# Reading a nanobody interface on RepC

The surface in question belongs to RepC, a plasmid replication protein from Rhizobium. It combines helical stretches with an adjoining loop, and mixes oily side chains with polar and charged ones. The binder covering it is a nanobody. Every structure and binding outcome here is a computed prediction, with no experimental measurement behind it.

The target sequence: MSPGVKPSKPDKPKVEPLKAFSIGVMLKACQQLADYGPGGAVGSWRDLMSAAVVVRSMLGISPSAYQDACEVMGPENAAVAVGCILERANLINSPGVYLRDLTRRAERDQFSLGPVIMALLRNNGGRLLQVV

The starting nanobody: QVQLVETGGGLVQAGGSLRLSCAASGSTRIILAMGWFRQAPGKEREFVATILRFAGITYYADSVKGRFTISRDNGKNMVYLQMHSLKPEDTAIYYCAASLRLRASRVSDYDYWGQGTQVTVSS

Predicted complex (target, then binder):
Amino acid sequence: MSPGVKPSKPDKPKVEPLKAFSIGVMLKACQQLADYGPGGAVGSWRDLMSAAVVVRSMLGISPSAYQDACEVMGPENAAVAVGCILERANLINSPGVYLRDLTRRAERDQFSLGPVIMALLRNNGGRLLQVV
Amino acid sequence: QVQLVETGGGLVQAGGSLRLSCAASGSTRIILAMGWFRQAPGKEREFVATILRFAGITYYADSVKGRFTISRDNGKNMVYLQMHSLKPEDTAIYYCAASLRLRASRVSDYDYWGQGTQVTVSS
């Protein structure tokens, strides 16, 4: 029988900061996105947003779905969301529907990119299973 | 867990046409790109064409543009390579390949490969 009181937590969740991620963190999480930057690389947030437009088209995501995401979460975060969808594309049946759902959840403050980025960083950091 | 089977190879005269087919089976829902590569004797396997799953965007090697067309059926389990104006330089083993990523032209981008089908173009 363990005595124990968990440390108390606030009853109300704090609003999570919705900050743009650094370009370095983003590239480690969303490695595939870099291939679609100008000259085959991404070296800036502008490059990342350009790559996201290309990738959005390749994923069949409509311009209106992407524009709605940009308006709700900002253009940098929308680009990152596309990068996350790309990393998970083999698990997603309809990327356009998926992005619209993320956008609706973001409108209700029920979505944050942070946990998605952290999960991708765990999967991608140092795990190179194939070289050929 | 994806198997690819090519059919349609054979002998054809220069200037002729041939259609290759690739049937995918198994866990095909995870495939995000399908393509064709070829390997002539003594050469490295080289990119020919690819088609992406969602938007159906196609890419071609410069050497085949305007002569070859890649396509798929609505189910996304069959991919075809229609070849026209064949040249002796097109002689090779043609491989169907599938990728779990949206990538186009590098051999290393592709995770699954068929056994290949021979295409021979005589002058």

Residues are numbered sequentially along each chain, without an antibody numbering scheme. The target's helices supply Q32, D35, Y36, M58, L59, L86 and P95, while its loop runs from A89 to N93.

At the start, the binder's CDR1 rests I30 on target N90 and L32 on target A89. In CDR2, L52, A55 and I57 gather around target M58, and F54 lies against target L59, A89 and P95. In CDR3, R101 meets target Q32, L102 sits by target Y36, L59 and L86, and R103 forms a salt bridge with target D35.

Each round makes changes to the template, meaning the best design so far, and is judged against it.

## CDR2 and CDR3 around target M58

Round 1. Would A55->G + L102->F be a predicted gain or loss for binding to RepC?

Result: A loss. In the template, binder A55 touches target M58, while binder L102 nestles against target L59 and L86 and hydrogen bonds through its backbone to target Y36. Glycine removes a methyl group, and phenylalanine puts a rigid ring where a branched chain was. The variant cannot be placed reliably, and either change could be responsible.

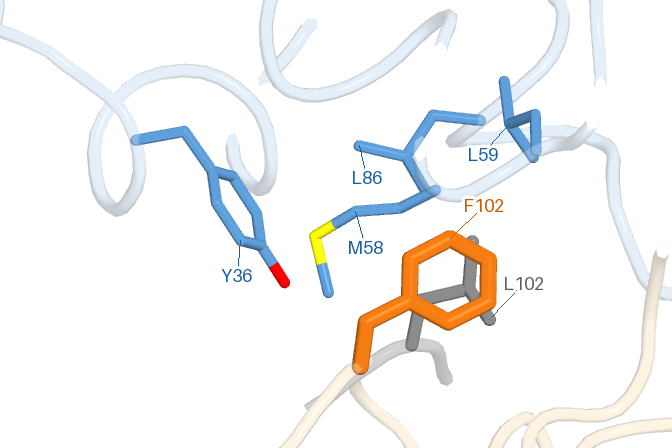
Binder L102->F beside target Y36, M58, L59 and L86, with the old side chain in gray, the new one in orange and target residues in blue. Here and below, any dashes link polar atoms that lie close in one sampled model; the text goes by what most predictions agree on, which may be fewer bonds.

Round 2. Is the I57->G + A104->V variant predicted to hold onto the target as well as before?

Result: Yes, and even better. Binder position 57 gives up its contact with target M58, and position 104 has no consistent target contact as alanine or valine. The contacts don't explain the gain, and neither change can claim it alone. Both enter the template.

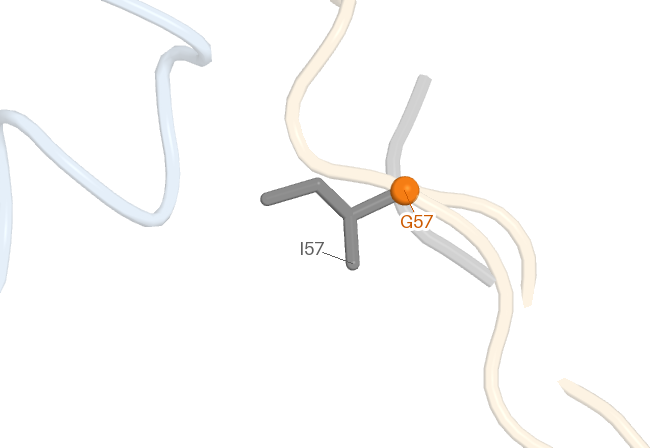
Binder I57->G, with the old binder laid onto the new pose and no target residue close enough to draw.

## Around target D35 and A89

Round 3. What is L32->Y + R103->Y likely to do to binding?

Result: Likely diminish it greatly. In the current template, binder L32 only grazes target Q32, L86 and A89, and binder R103 lightly touches target D35, Y36 and M58. The variant has no dependable pose. The two rings may fit poorly, or losing the positive charge near acidic D35 may be costly.

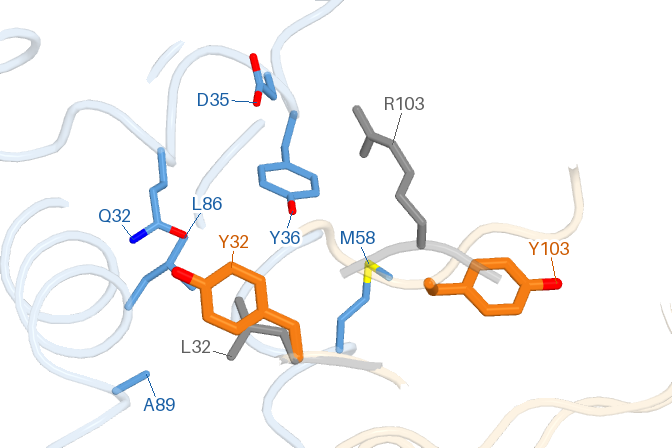
Binder L32->Y + R103->Y laid onto the earlier pose, with target Q32, D35, Y36, M58, L86 and A89.

Round 4. How does predicted affinity respond to R53->N + R103->V?

Result: It falls steeply. Binder R53 brushes target A89, N90 and I92 in the template, and binder R103 lies by target D35. Two long, positive side chains become short, neutral ones, and no trustworthy pose emerges. Charge or reach could matter at either position.

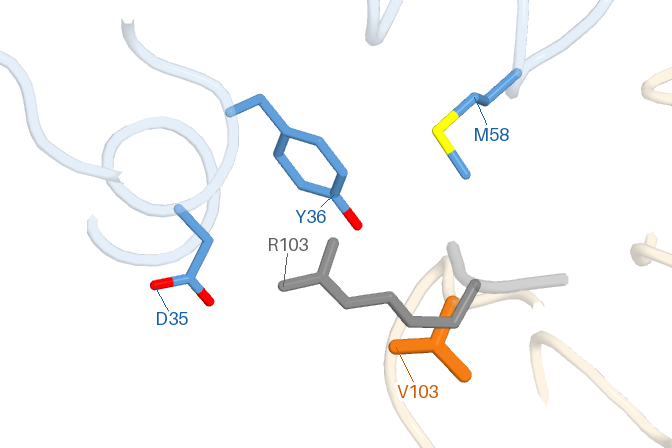
Binder R103->V with target D35, Y36 and M58.

Round 5. Would R103->K be a gain or a loss in modelled binding?

Result: Neither one. Where the template's arginine makes only glancing contact, the lysine forms a salt bridge with target D35. Both side chains are long and positive, which probably makes them interchangeable beside this aspartate. The bridge brings no clear advantage, so the template keeps arginine.

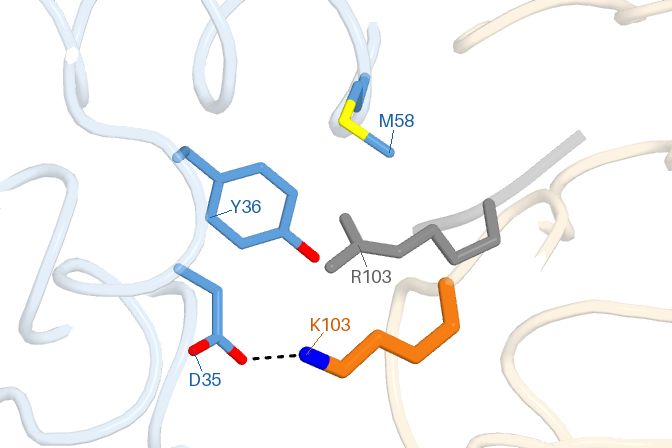
Binder R103->K with target D35, Y36 and M58.

Round 6. Is the L32->Y + R103->T variant expected to grip the target as well as before?

Result: No, it is expected to hold on far less well. Threonine is polar, but lacks the length and charge of binder R103 beside target D35. Tyrosine again adds bulk at binder position 32, near target L86 and A89, and the pose is unresolved. Every neutral replacement of R103 has fared badly, which suggests the charge matters, though each came with a second change.

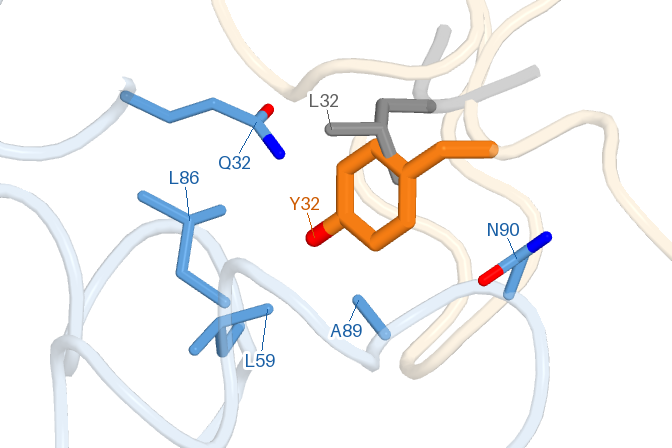
Binder L32->Y with target Q32, L59, L86, A89 and N90.

## The patch at target L59 and L86

Round 7. What is L102->P likely to do to binding?

Result: Likely diminish it. The template's L102 fits against target Y36, M58, L59 and L86. Proline keeps the backbone hydrogen bond to Y36, but its side chain reaches only M58 and L86. Binder F54 also leaves target A89. A compact ring that restricts the backbone may suit this patch less well than leucine's longer branch.

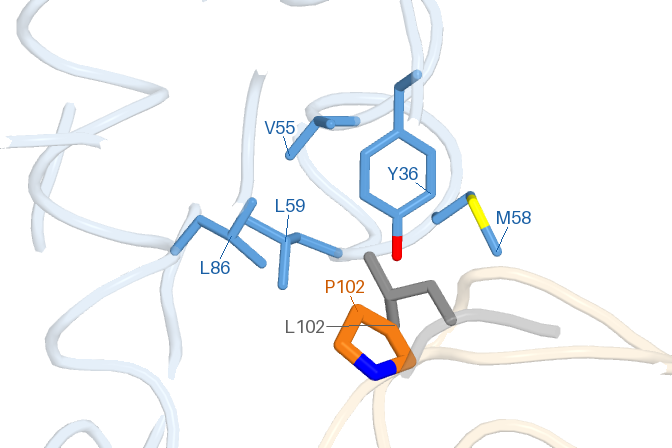
Binder L102->P with target Y36, V55, M58, L59 and L86.

Round 8. Which way does predicted affinity move with R29->S + L102->K?

Result: It drops sharply. Binder R29 only skims target N90, so serine has little direct contact to lose. Lysine, however, brings a charge to the oily spot that binder L102 fills by target M58, L59 and L86. That mismatch is a plausible cause, but the variant has no reliable pose and the two changes cannot be separated.

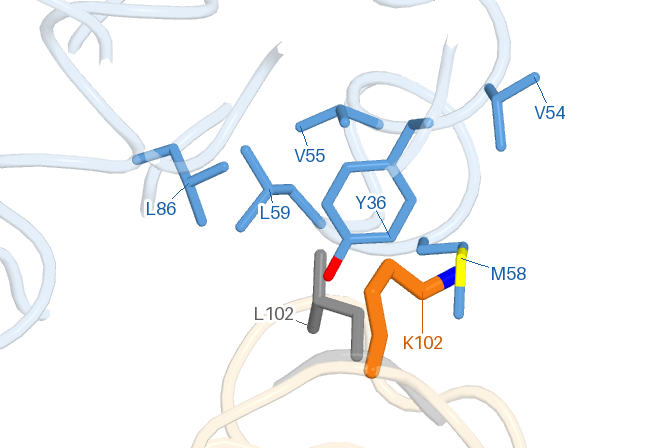
Binder L102->K laid onto the earlier pose, with target Y36, V54, V55, M58, L59 and L86.

Round 9. Would R53->Y + F54->I be a computed gain or loss for binding?

Result: A large loss. Binder F54 spreads its ring across target L59, A89, N93 and P95, while its neighbor R53 just reaches the target loop. Isoleucine remains hydrophobic but may cover that broad surface poorly, and tyrosine removes a charge next door. With no credible pose for the variant, either could be at fault.

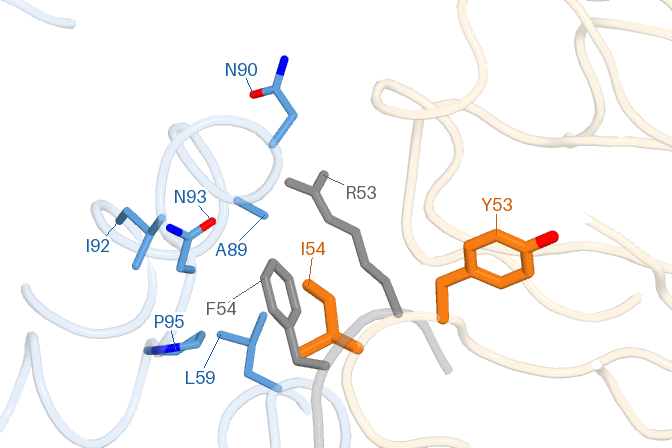
Binder R53->Y + F54->I with target L59, A89, N90, I92, N93 and P95.

Round 10. With L102->F alone, is the binder predicted to hold on as well as before?

Result: No, it holds on less well in the prediction. Phenylalanine keeps the backbone bond to target Y36 and still meets target M58, L59 and L86, but loses leucine's packing against Y36. Elsewhere, binder G56 gains a backbone hydrogen bond with M58, while binder L52 loses contact with it. The rearrangement suggests that shape matters here along with hydrophobicity.

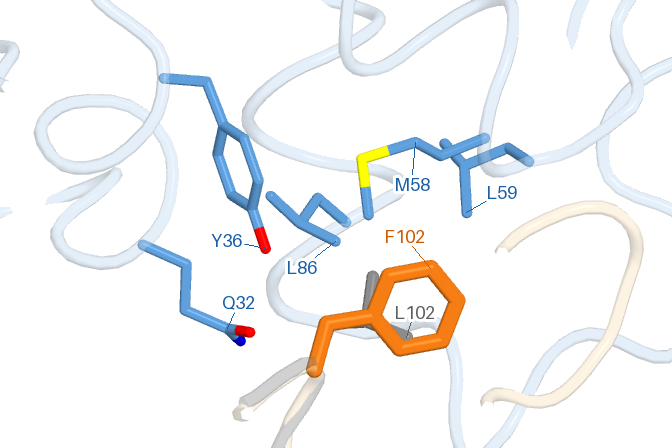
Binder L102->F with target Q32, Y36, M58, L59 and L86, the old binder laid onto the new pose.

Round 11. What is L32->V + L102->Q likely to do to binding?

Result: Likely diminish it a great deal. Valine shortens binder L32, already in only faint contact with target Q32, L86 and A89. Glutamine offers a polar amide to the greasy patch under binder L102. The variant's placement is uncertain. A poor match at 102 would fit the lysine round, though valine may contribute.

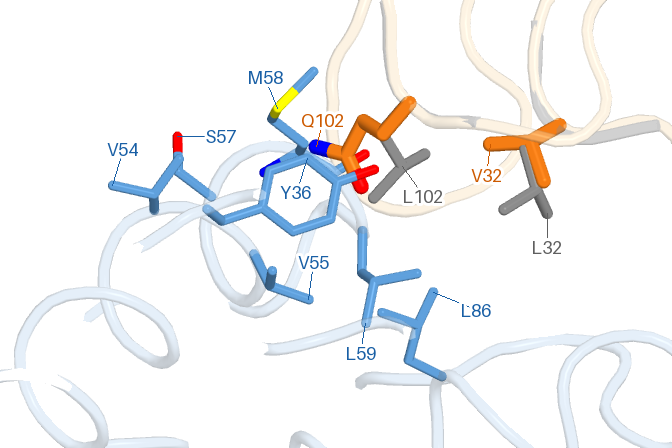
Binder L32->V + L102->Q laid onto the earlier pose, with target Y36, V54, V55, S57, M58, L59 and L86.

## The target's N90 loop and nearby M58

Round 12. How does R29->F affect predicted affinity?

Result: Predicted affinity rises. The arginine hardly meets target N90, whereas phenylalanine lies against both N90 and L91. Binder I30 now packs against those same residues and gains a backbone-to-backbone hydrogen bond with N90, although binder F54 loses target A89. The ring probably suits the nonpolar L91 and helps seat CDR1 along the loop. F29 joins the template.

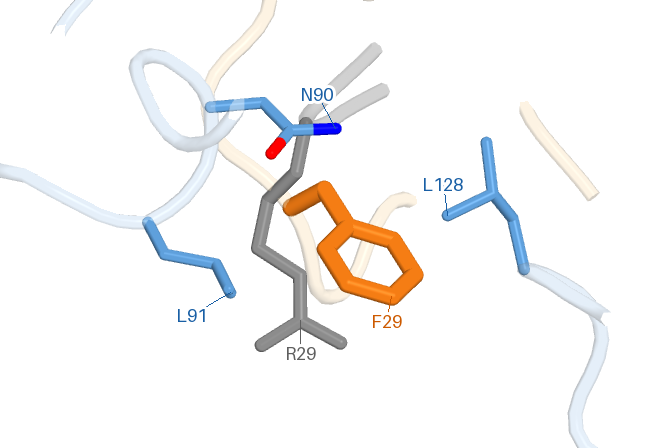
Binder R29->F with target N90, L91 and L128.

Round 13. Would R53->S + L102->P be a predicted gain or loss?

Result: A large loss. Binder position 53 grazes target M58 before and after. Proline matches leucine's contacts in this template, including the backbone bond to target Y36. The pose shifts, however, and binder I30 parts from target L91. Proline has already cost predicted affinity on its own, but the contacts do little to explain a drop this big.

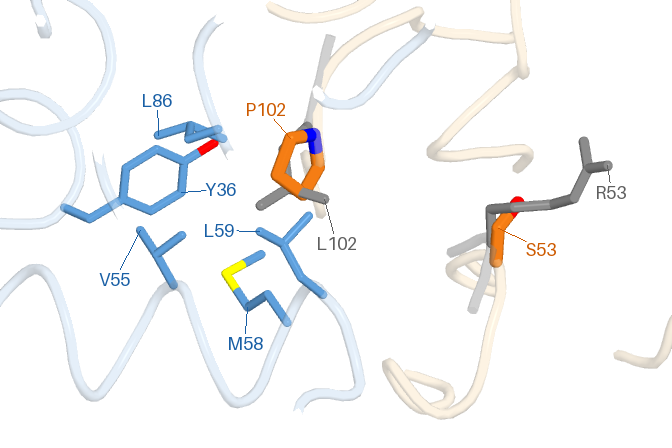
Binder R53->S + L102->P with target Y36, V55, M58, L59 and L86.

Round 14. Is the M34->V + G57->I variant expected to hold the target as well as before?

Result: Yes, and even better. Restoring isoleucine at binder position 57 restores its hydrophobic contact with target M58. Binder position 34 makes no lasting target contact in either form. Binder L100 also gains target N90, while binder F54 loses target N93. The renewed M58 contact may help, but round 2 improved while losing it, so the credit stays with the pair. Both changes are carried forward.

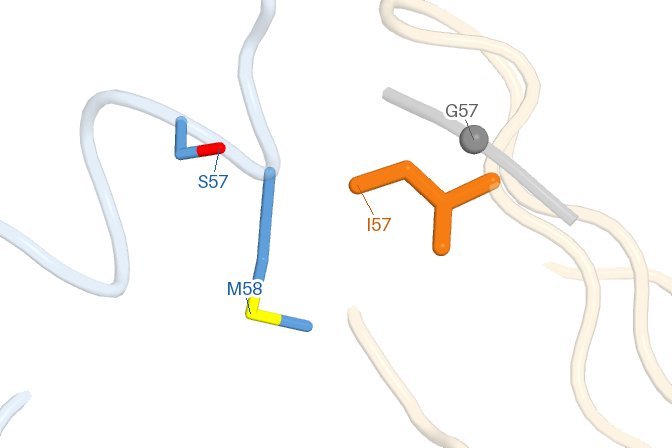
Binder G57->I with target S57 and M58.

Round 15. What is I30->A + I57->L likely to do to binding?

Result: Likely diminish it severely. Binder I30 packs against target N90, I92 and N93 and shares a backbone hydrogen bond with N90. Alanine keeps only a faint touch on N90, and binder L100 loses that residue too. Leucine at binder position 57 still meets target M58. This points to position 30, whose bulk may hold the backbone in place, although neither change is tested alone.

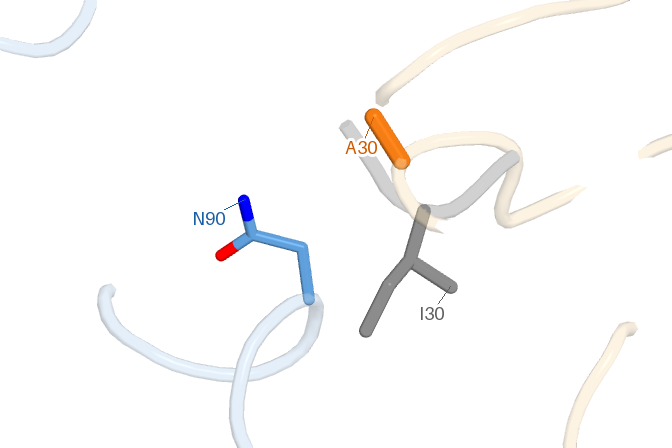
Binder I30->A with target N90, the old binder laid onto the new pose.

## The whole interface

The best design overall comes from round 14 and differs from the start by R29->F + M34->V + A104->V. Its predicted binding is far better than the starting nanobody's, and its modelled interface is moderately confident.

Its sequence: QVQLVETGGGLVQAGGSLRLSCAASGSTFIILAVGWFRQAPGKEREFVATILRFAGITYYADSVKGRFTISRDNGKNMVYLQMHSLKPEDTAIYYCAASLRLRVSRVSDYDYWGQGTQVTVSS

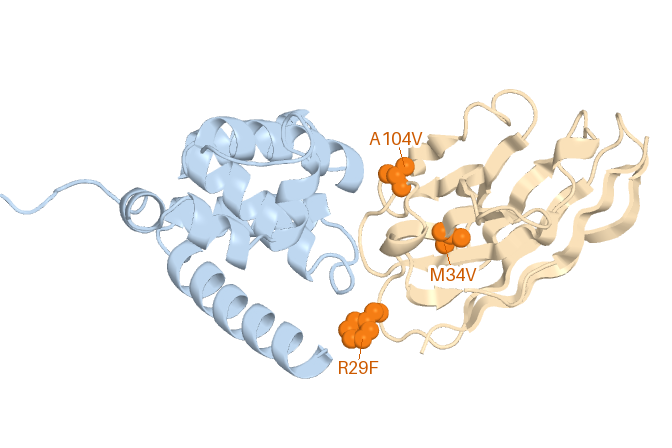
The final complex, with the target in pale blue, the binder in pale orange and side chains that differ from the start as orange spheres.

So what does RepC want from a binder? Along the target's N90 loop, the predictions favor an aromatic ring at binder position 29 and, less directly, a substantial hydrophobic side chain such as isoleucine at 30. Binder L32 and L100 also rest on this loop.

On the helices, they favor leucine at binder position 102, with its backbone bonded to target Y36 and its side chain against target M58, L59 and L86. Binder F54 covers target L59 and P95, while binder L52, A55 and I57 surround target M58, though a side chain at 57 appears dispensable. Binder R101 meets target Q32 but sits close to the like charge of target R127. Opposite target D35, a long, positive side chain suits binder position 103, and arginine and lysine perform about equally.

The clearest changes to avoid are proline and phenylalanine at binder position 102, each predicted to weaken binding on its own. On evidence from paired changes only, the predictions also discourage polar or charged residues at 102, neutral ones at 103, trimming I30, and replacing L32, R53 or F54.